# Recognizing a mixed helix and strand surface on ribonuclease H

A surface that mixes exposed hydrocarbon with charges of both signs poses a difficult chemical problem: a partner must cover the nonpolar groups while compensating the polar ones for the water they lose. An antibody Fv was modelled against such a surface on a Bdellovibrionales ribonuclease H, possibly a single domain of the protein. Every structure here was computed, and every binding outcome was inferred from those predictions rather than measured.

Target sequence: MKVLKAGSMLLPFLKSFFNRISAFFASQDAIEIYTDGSEKNGRGSWAYVIVKNGQVVHEASGKERKVTSTQMEMRAAIEALQSLSEPTSLKLFSDSRILIDTMTLWRNDWKQNSWLKPSGVAIPNIGLIQSLDCLDEKHRIEWAWVKAHAGISFNERCDELCRIARESLG

Starting Fv: VH: EVQLVESGGGLVQPGGSLRLSCAASGFTVSDYLIHWVRQAPGKGLEWVARILSSRDYINYADSVKGRFTISADTSKNTAYLQMNSLRAEDTAVYYCARKKQPYVQLGLAYWGQGTLVTVSS VL: DIQMTQSPSSLSASVGDRVTITCRASQDIRFRLAWYQQKPGKAPKLLIYSADTLESGVPSRFSGSGSGTDFTLTISSLQPEDFATYYCQQYYSNVLTFGQGTKVEIK

Co-folded model of the target and the binder:
């Protein structure tokens, strides 16, 4: 149903409508990204789904051999964020506790320690983590964990895409 | 309903010890970063420590490091702040707080009522 | 540690006034900044996180802006319930710090 503009004699109503426009634009700019990665017997896959205002506007997947599931979880986030053509405000969901803990807790400690763990031990997957750090500087990202298989349809779509991509590896 | 309730405050002499409790309900304490924040009488807020007990991840403010120990007991759904070698400047209302969601970098949305610690001879 | 400096330390205002409070970080904290309101005898209440995002249930007369080192909290039309002390807080570092506070008093 189209909203028709009222006549000029309803200025107080139009002013209230314009105040709601600010909230409406924030809602329309709400971007969510769901990511997933998996690995089975050396066959890895990653997937993401970009959701705008509750609707899927883009999805993608990929596959790679000789990788870990953690590497695929990180790759999914990298691919999703790199697909954005402009700096974007978004919420990114992953069921990987390692990815979320890395981006929300651990990497700040590591950056302050020349990209080493407090013990001085090297950080696994540092190249992927540094790529994520650069993408986090470019975009305004709220990193969020979701429980796997908890009935979240967009996360389940990522699982499906991952399975199809992984199984296409011979 | 998310709720945090502090207890264990009281009057203690300099050099003494107290253990504060933050009893949680409506959520599992080990799933969240639990923070302690204090406020001296007539003064501003000062962050003290935080714990994510499911990961044994702990941070302290420099002003309390070595004297205070934060911990949690999942079976009692309670976080603790063990305060040793107390000084007059530790006199404050102590709040426990947590974020709105687990694993998300947001401000502290849930706070307890606070418990008063007075360090005086 | 990242030092957070608020300005002013206090201000007097009337109902309906536009009130602006600033917060400066000693280093770049990007958008990892929260604002809190505290009334006497009460725990702080989260108003804004991520520099400009309103917490659920907070009136739209509150707004935040800024990034990097300079941040602003604005109350567009002060209400009687808004007389309180306001704090900024960075959560960019794993050692969190608050500003010293700004007391907003009735004129």
């Amino acid at each position: 149903m189209k909203v028709l503009k009222a006549g000029s004699m309803l200025l107080p109503f139009l002013k209230s409508f314009f105040n709601r426009i600010s909230a409406f634009f924030a809602s329309q700019d709400a971007i969510e990204i769901y990511t997933d990665g998996s690995e089975k017997n050396g066959r890895g896959s990653w997937a993401y789904v970009i959701v705008k205002n509750g609707q899927v506007v883009h999805e993608a997947s990929g596959k790679e051999r000789k990788v870990t599931s953690t590497q695929m979880e990180m790759r999914a986030a990298i691919e999703a964020l790199q697909s954005l053509s402009e700096p974007t405000s978004l919420k990114l969901f992953s069921d990987s506790r390692i990815l979320i803990d890395t981006m929300t807790l651990w990497r700040n400690d590591w950056k302050q320690n020349s990209w080493l763990k407090p013990s001085g031990v090297a950080i696994p997957n540092i190249g992927l983590i540094q790529s994520l750090d650069c993408l986090d500087e470019k975009h305004r990202i709220e990193w969020a964990w979701v429980k796997a298989h908890a009935g979240i349809s967009f996360n389940e779509r990522c699982d499906e895409l991952c399975r199809i991509a992984r199984e296409s590896l011979g | 309903e998310v709720q945090l309730v502090e207890s264990g405050g009281g009057l203690v002499q300099p050099g003494g010890s107290l253990r504060l409790s933050c009893a949680a309900s409506g959520f599992t304490v080990s799933d969240y970063l639990i923070h302690w924040v204090r406020q001296a009488p007539g003064k501003g807020l000062e962050w003290v420590a935080r714990i994510l007990s499911s990961r044994d991840y702990i941070n302290y403010a420099d002003s309390v490091k070595g004297r205070f120990t934060i911990s949690a007991d999942t079976s009692k759904n309670t976080a603790y702040l063990q305060m040793n070698s107390l000084r007059a400047e530790d006199t404050a209302v102590y709040y426990c707080a947590r974020k709105k969601q687990p694993y998300v970098q947001l401000g502290l949305a849930y706070w307890g009522q606070g418990t008063l610690v007075t360090v005086s001879s | 540690d990242i030092q957070m400096t608020q300005s002013p330390s206090s201000l007097s205002a009337s109902v309906g006034d536009r009130v602006t409070i600033t917060c400066r970080a000693s280093q770049d904290i990007r958008f990892r900044l929260a604002w809190y309101q505290q009334k006497p005898g009460k725990a702080p209440k989260l108003l804004i996180y991520s520099a400009d995002t309103l917490e659920s249930g907070v009136p739209s007369r509150f707004s935040g802006s800024g990034s990097g080192t300079d941040f602003t909290l604005t109350i567009s039309s002060l209400q009687p319930e808004d007389f309180a002390t306001y704090y900024c807080q960075q959560y960019y570092s794993n050692v969190l710090t608050f500003g010293q506070g700004t007391k907003v008093e009735i004129k």

The prefixes H: and L: mark the antibody's heavy and light chains, and residues without a prefix belong to the target. Numbering runs sequentially along each chain and follows no antibody scheme.

The site comprised a helical face, where L105 and W106 lay among R97, D101 and D109, and a strand running through R140 to W145, preceded by the acidic D136. Each variant was made from the running best, initially the starting Fv, and was compared with it.

## The helical face and its border with the strand

H:Q105->V, in CDR-H3, greatly reduced predicted binding. The glutamine had rested against T104 and hydrogen-bonded to its backbone, whereas the valine variant could not be placed reliably on the target. A shorter, branched, nonpolar side chain may have suited neither the contact nor the shape of the loop, and glutamine was retained.

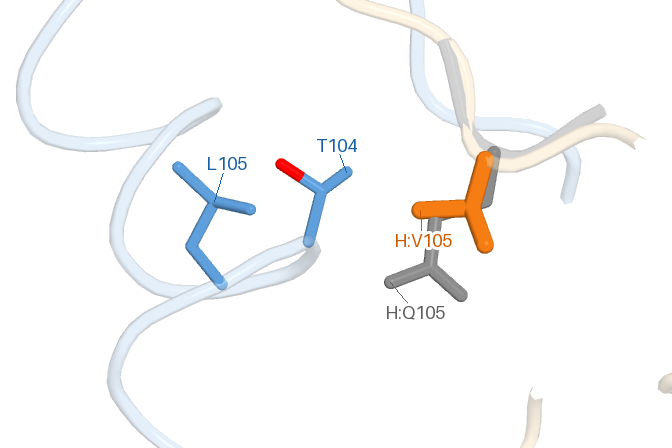
H:Q105->V near T104 and L105, with the old side chain in gray, the new one in orange and target residues in blue. Throughout, dashed lines are the polar contacts of just the one model drawn; the text follows the consensus of the predictions, so the two can differ.

With H:Y57->T, in CDR-H2, predicted binding was essentially unchanged. Tyrosine had covered L105 and W106 and formed a hydrogen bond to D109, while threonine only grazed W106. The contacts did not explain why this loss cost so little. The running best kept its tyrosine.

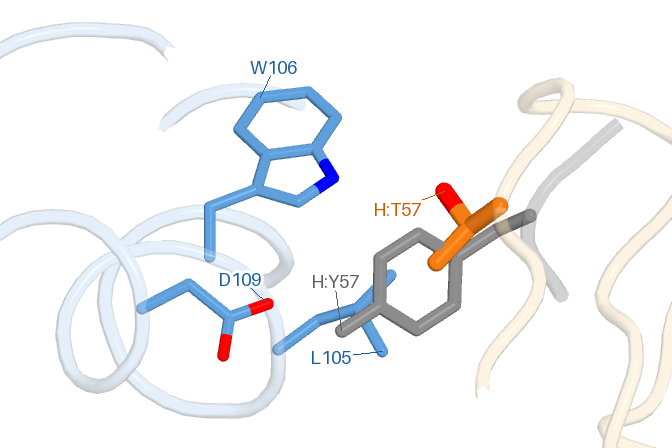
H:Y57->T beside L105, W106 and D109.

The CDR-L1 substitution L:R32->G sharply reduced predicted binding and was discarded. Arginine had stood near the similarly charged R107, so its removal might have relieved repulsion, yet no dependable complex emerged. Possibly the long side chain offered more than that pairing suggested, or glycine left the loop too flexible.

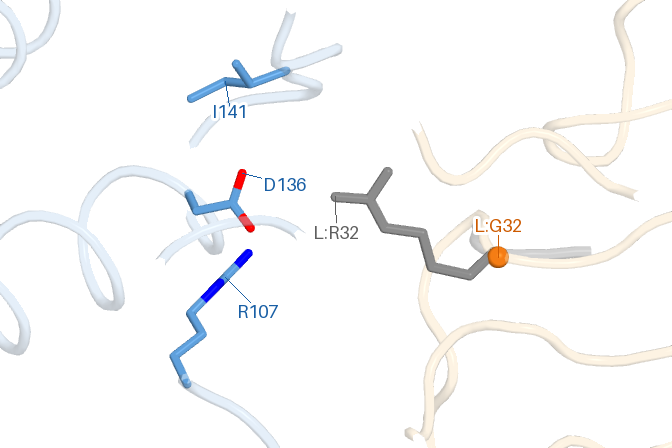
L:R32->G with R107, D136 and I141.

H:Y103->H, in CDR-H3, improved predicted binding. Tyrosine had packed against W145 on the strand. Histidine preserved that contact and also engaged the helix, lying against I100 and hydrogen-bonding to R97 and D101. Its compact ring can both donate and accept hydrogen bonds, which plausibly suited a spot bordered by a base and an acid. This variant became the running best.

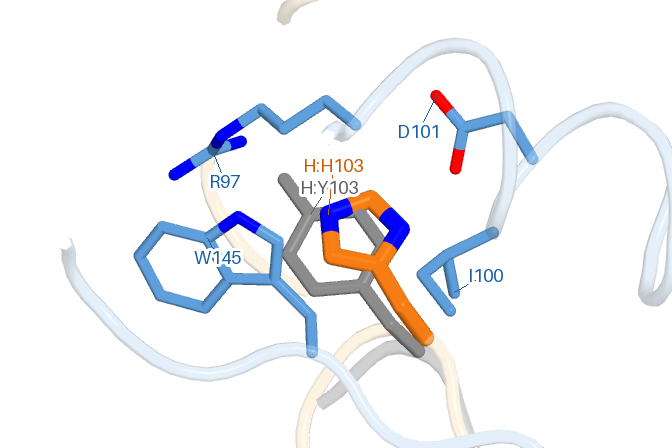
H:Y103->H among R97, I100, D101 and W145.

Predicted binding was greatly reduced by H:Y57->V, which was dropped. In place of tyrosine's contacts with L105, W106 and D109, there was no trustworthy arrangement to inspect. Valine resembles the tolerated threonine in shape but lacks a hydroxyl, suggesting that polarity mattered here. The comparison was imperfect, because the running best had changed between the two variants.

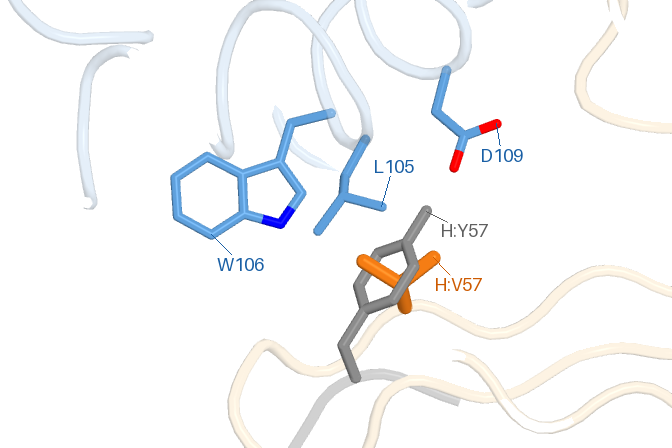
H:Y57->V beside L105, W106 and D109.

In CDR-L3, L:N94->D strongly reduced predicted binding. Asparagine had hydrogen-bonded to D109, and the aspartate variant yielded no convincing complex. Although the two side chains are almost equal in size, the exchange replaced a hydrogen-bond donor with a negative charge, which D109 probably repelled. Asparagine stayed.

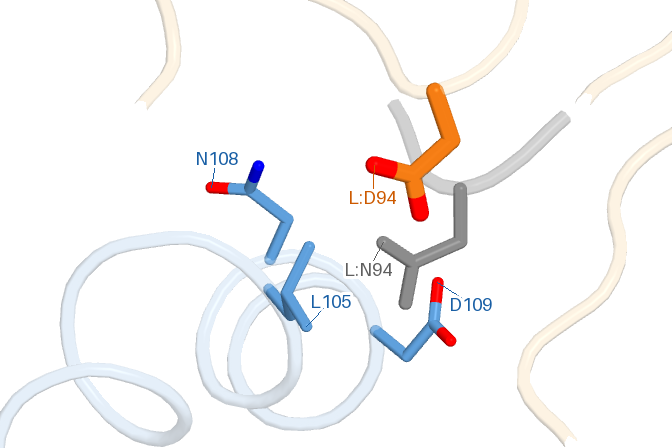
L:N94->D near L105, N108 and D109.

## The charged strand and the surrounding contacts

L:F31->H, in CDR-L1, reduced predicted binding by a wide margin and was not kept. Phenylalanine had lain against R140, but with histidine the placement of the Fv became uncertain. A phenyl ring can accommodate both the aliphatic stem and the flat cation of arginine, and the smaller, more polar imidazole was presumably a poorer partner.

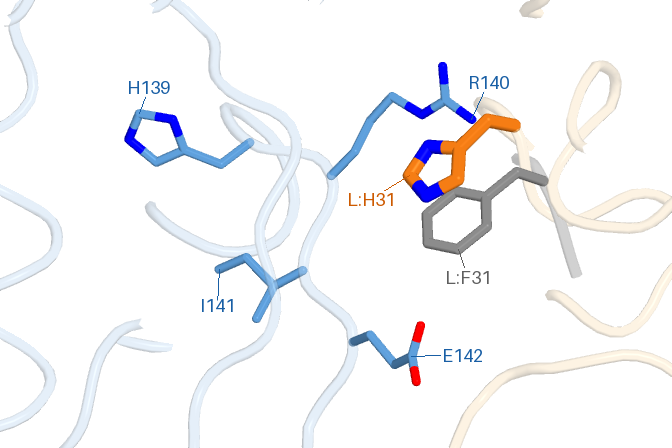
L:F31->H alongside H139, R140, I141 and E142.

Shortening a CDR-H3 side chain through H:Q101->N reduced predicted binding. Glutamine had only brushed K91, and asparagine made no persistent target contact. Elsewhere, L:R32 lost the salt bridge to E142 that it held in the running best and approached R107. The penalty may therefore have been indirect, and glutamine was retained.

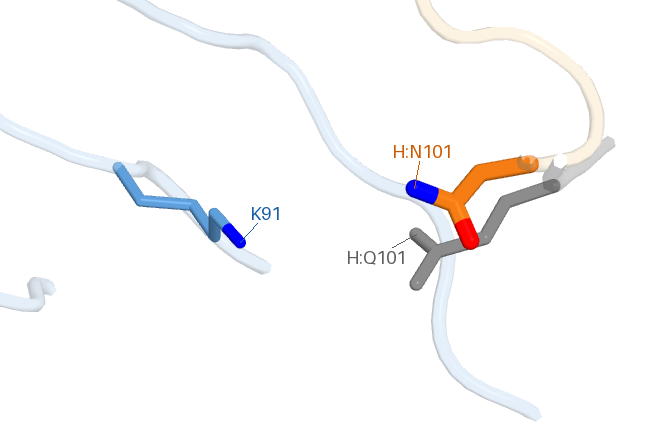
H:Q101->N with K91.

The next variant combined H:L33->Y in CDR-H1 with L:R30->S in CDR-L1, and predicted binding was greatly reduced. The leucine had made glancing contact with L105. The arginine had formed a salt bridge with D136 and hydrogen bonds to the backbones of D136 and H139. No reliable complex remained, and neither substitution was kept. Loss of the arginine network or crowding by tyrosine could have been responsible, but their effects could not be separated.

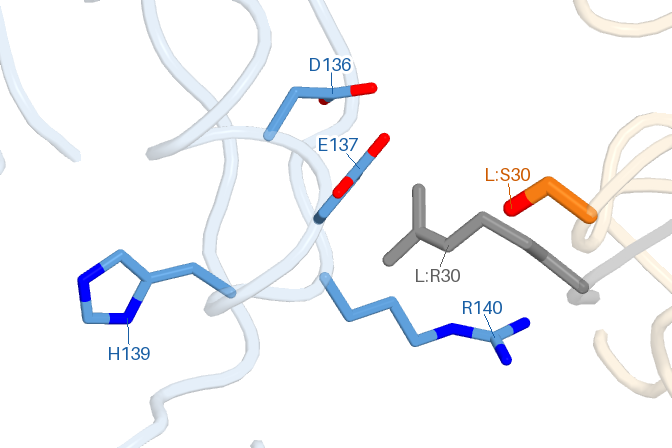
L:R30->S near D136, E137, H139 and R140.

Together, H:L33->P and L:R32->K, in the same two loops, reduced predicted binding. Proline packed against L105, which leucine had scarcely reached. Lysine found no lasting partner, whereas arginine had bound E142 and the backbone of I141.

The Fv also shifted. H:R50 gained a salt bridge to D109, and H:Y57 exchanged its L105 packing and D109 hydrogen bond for a hydrogen bond to W110. H:R55 lost its bridge to D101 and came near the positive K117. Neither substitution could be blamed alone for this rearrangement, and both were set aside.

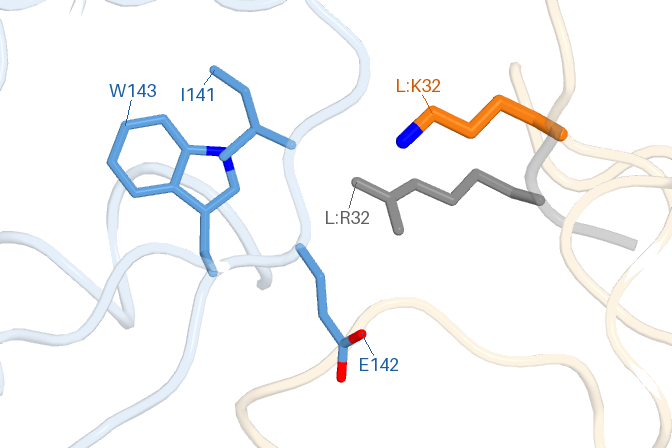
L:R32->K alongside I141, E142 and W143.

L:S50->K, in CDR-L2, reduced predicted binding. The backbone hydrogen bond to R140 survived, and serine's hydrogen bond to E142 became a lysine salt bridge. However, L:R32 let go of E142 and the I141 backbone, pairing instead with D136 close to R107, while H:R55 gained packing on D101. The added cation may have competed for a carboxylate that already had a partner. Serine remained in the running best.

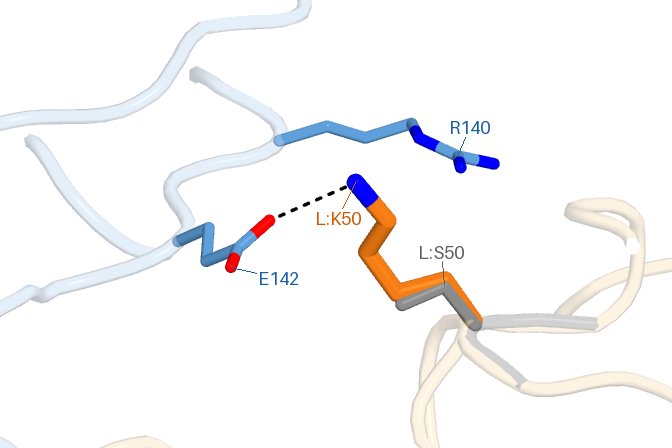
L:S50->K with R140 and E142, the old binder superimposed on the new pose.

## The heavy-chain loops around the tryptophans

The charge reversal H:R55->E, in CDR-H2, left predicted binding about unchanged. A salt bridge to D101 gave way to a close approach of two acids, although both side chains packed against W106. Meanwhile, H:H103 traded packing on W145 for packing on D101. The salt bridge apparently contributed little overall, as can happen when water screens charges. Arginine was carried forward.

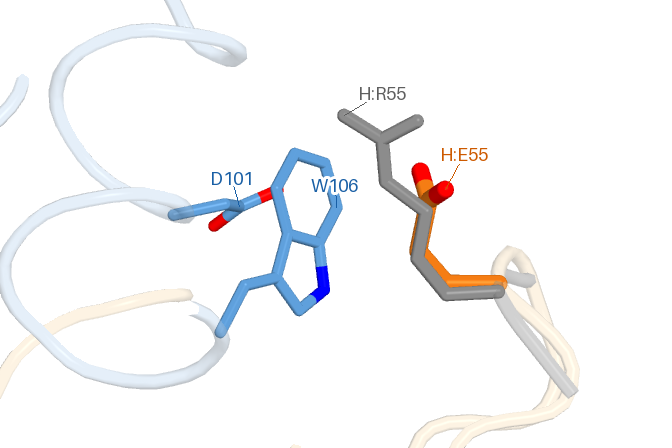
H:R55->E with D101 and W106, the old binder superimposed on the new pose.

Predicted binding improved with H:V104->G, in CDR-H3. Valine had rested on A144, whereas glycine only skimmed I100, T104 and W143. New packing appeared elsewhere: H:P102 on W145, H:H103 on D101 and L:F31 on I141. The H:R55 salt bridge to D101 disappeared, as did the hydrogen bonds from H:H103 to R97 and from H:Q105 to the T104 backbone. Removing the side chain may have let the loop settle into a fit that outweighed those polar losses. The variant became the running best.

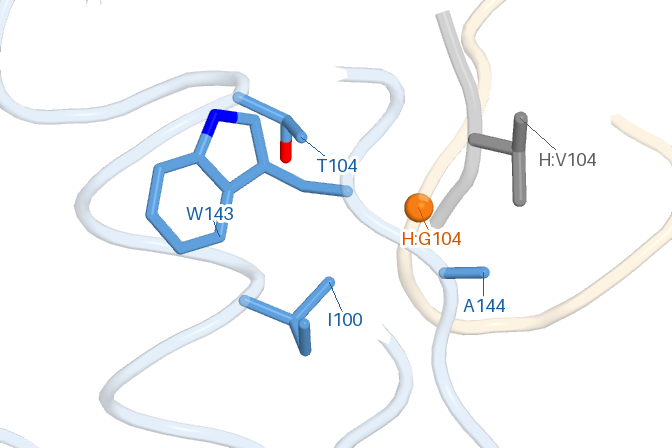
H:V104->G among I100, T104, W143 and A144.

The paired CDR-H2 substitutions H:L52->Y and H:R55->S improved predicted binding, and both entered the running best. Leucine and arginine had each packed against W106. Afterward, tyrosine made only light contact with D101 and L105, as did serine with W106. These sparser contacts did not explain the gain, and neither substitution could be credited alone.

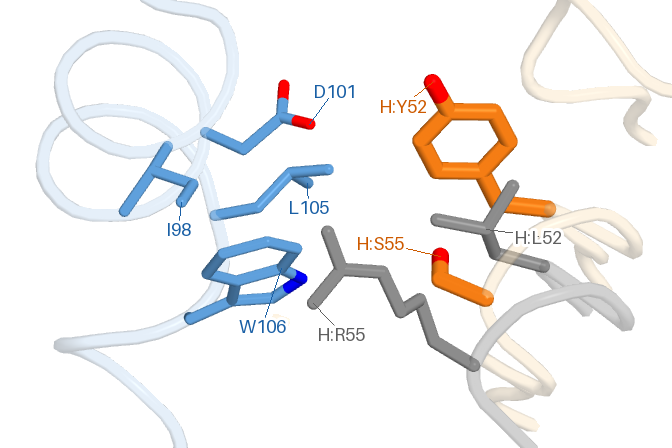
H:L52->Y and H:R55->S near I98, D101, L105 and W106.

## The interface as a whole

The best design overall carried H:L52->Y, H:R55->S, H:Y103->H and H:V104->G, with the light chain unaltered. Its predicted binding was greatly improved over the start, and its interface was modelled with confidence.

Final Fv: VH: EVQLVESGGGLVQPGGSLRLSCAASGFTVSDYLIHWVRQAPGKGLEWVARIYSSSDYINYADSVKGRFTISADTSKNTAYLQMNSLRAEDTAVYYCARKKQPHGQLGLAYWGQGTLVTVSS VL: DIQMTQSPSSLSASVGDRVTITCRASQDIRFRLAWYQQKPGKAPKLLIYSADTLESGVPSRFSGSGSGTDFTLTISSLQPEDFATYYCQQYYSNVLTFGQGTKVEIK

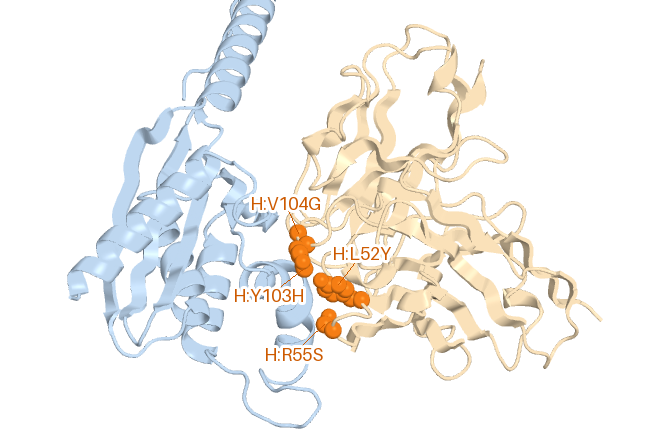
The final complex, with the target in pale blue, the binder in pale orange and side chains that differ from the start as orange spheres.

On the helical face, the predictions favored side chains that combined packing with hydrogen bonding. H:H103 bonded to D101 while lying against R97, I100 and the strand's W145. H:Y57 covered L105 and W106 and bonded to D109, although threonine was tolerated there. H:L33 added nonpolar contact with L105, the neutral amide of L:N94 suited D109, and L:Y92 made a backbone hydrogen bond with N108.

Along the strand and just before it, the favored design kept the aromatic L:F31 against R140 and I141, arginines at L:30 and L:32 for D136 and the target backbone, the small hydroxyl of L:S50 for E142, and the acidic L:D52 for R140. The predictions also favored glycine at H:104, with H:P102 against W145, and the combination of H:Y52 with H:S55.

They disfavored valine at H:57 or H:105, a shorter amide at H:101, histidine at L:31, an acid at L:94 facing D109, and an extra cation at L:50. Every variant that replaced L:R30 or L:R32 also had reduced predicted binding, although only L:R32->G was tested alone. Overall, the predictions favored preserving the light chain's polar network while refining the fit of the heavy-chain loops.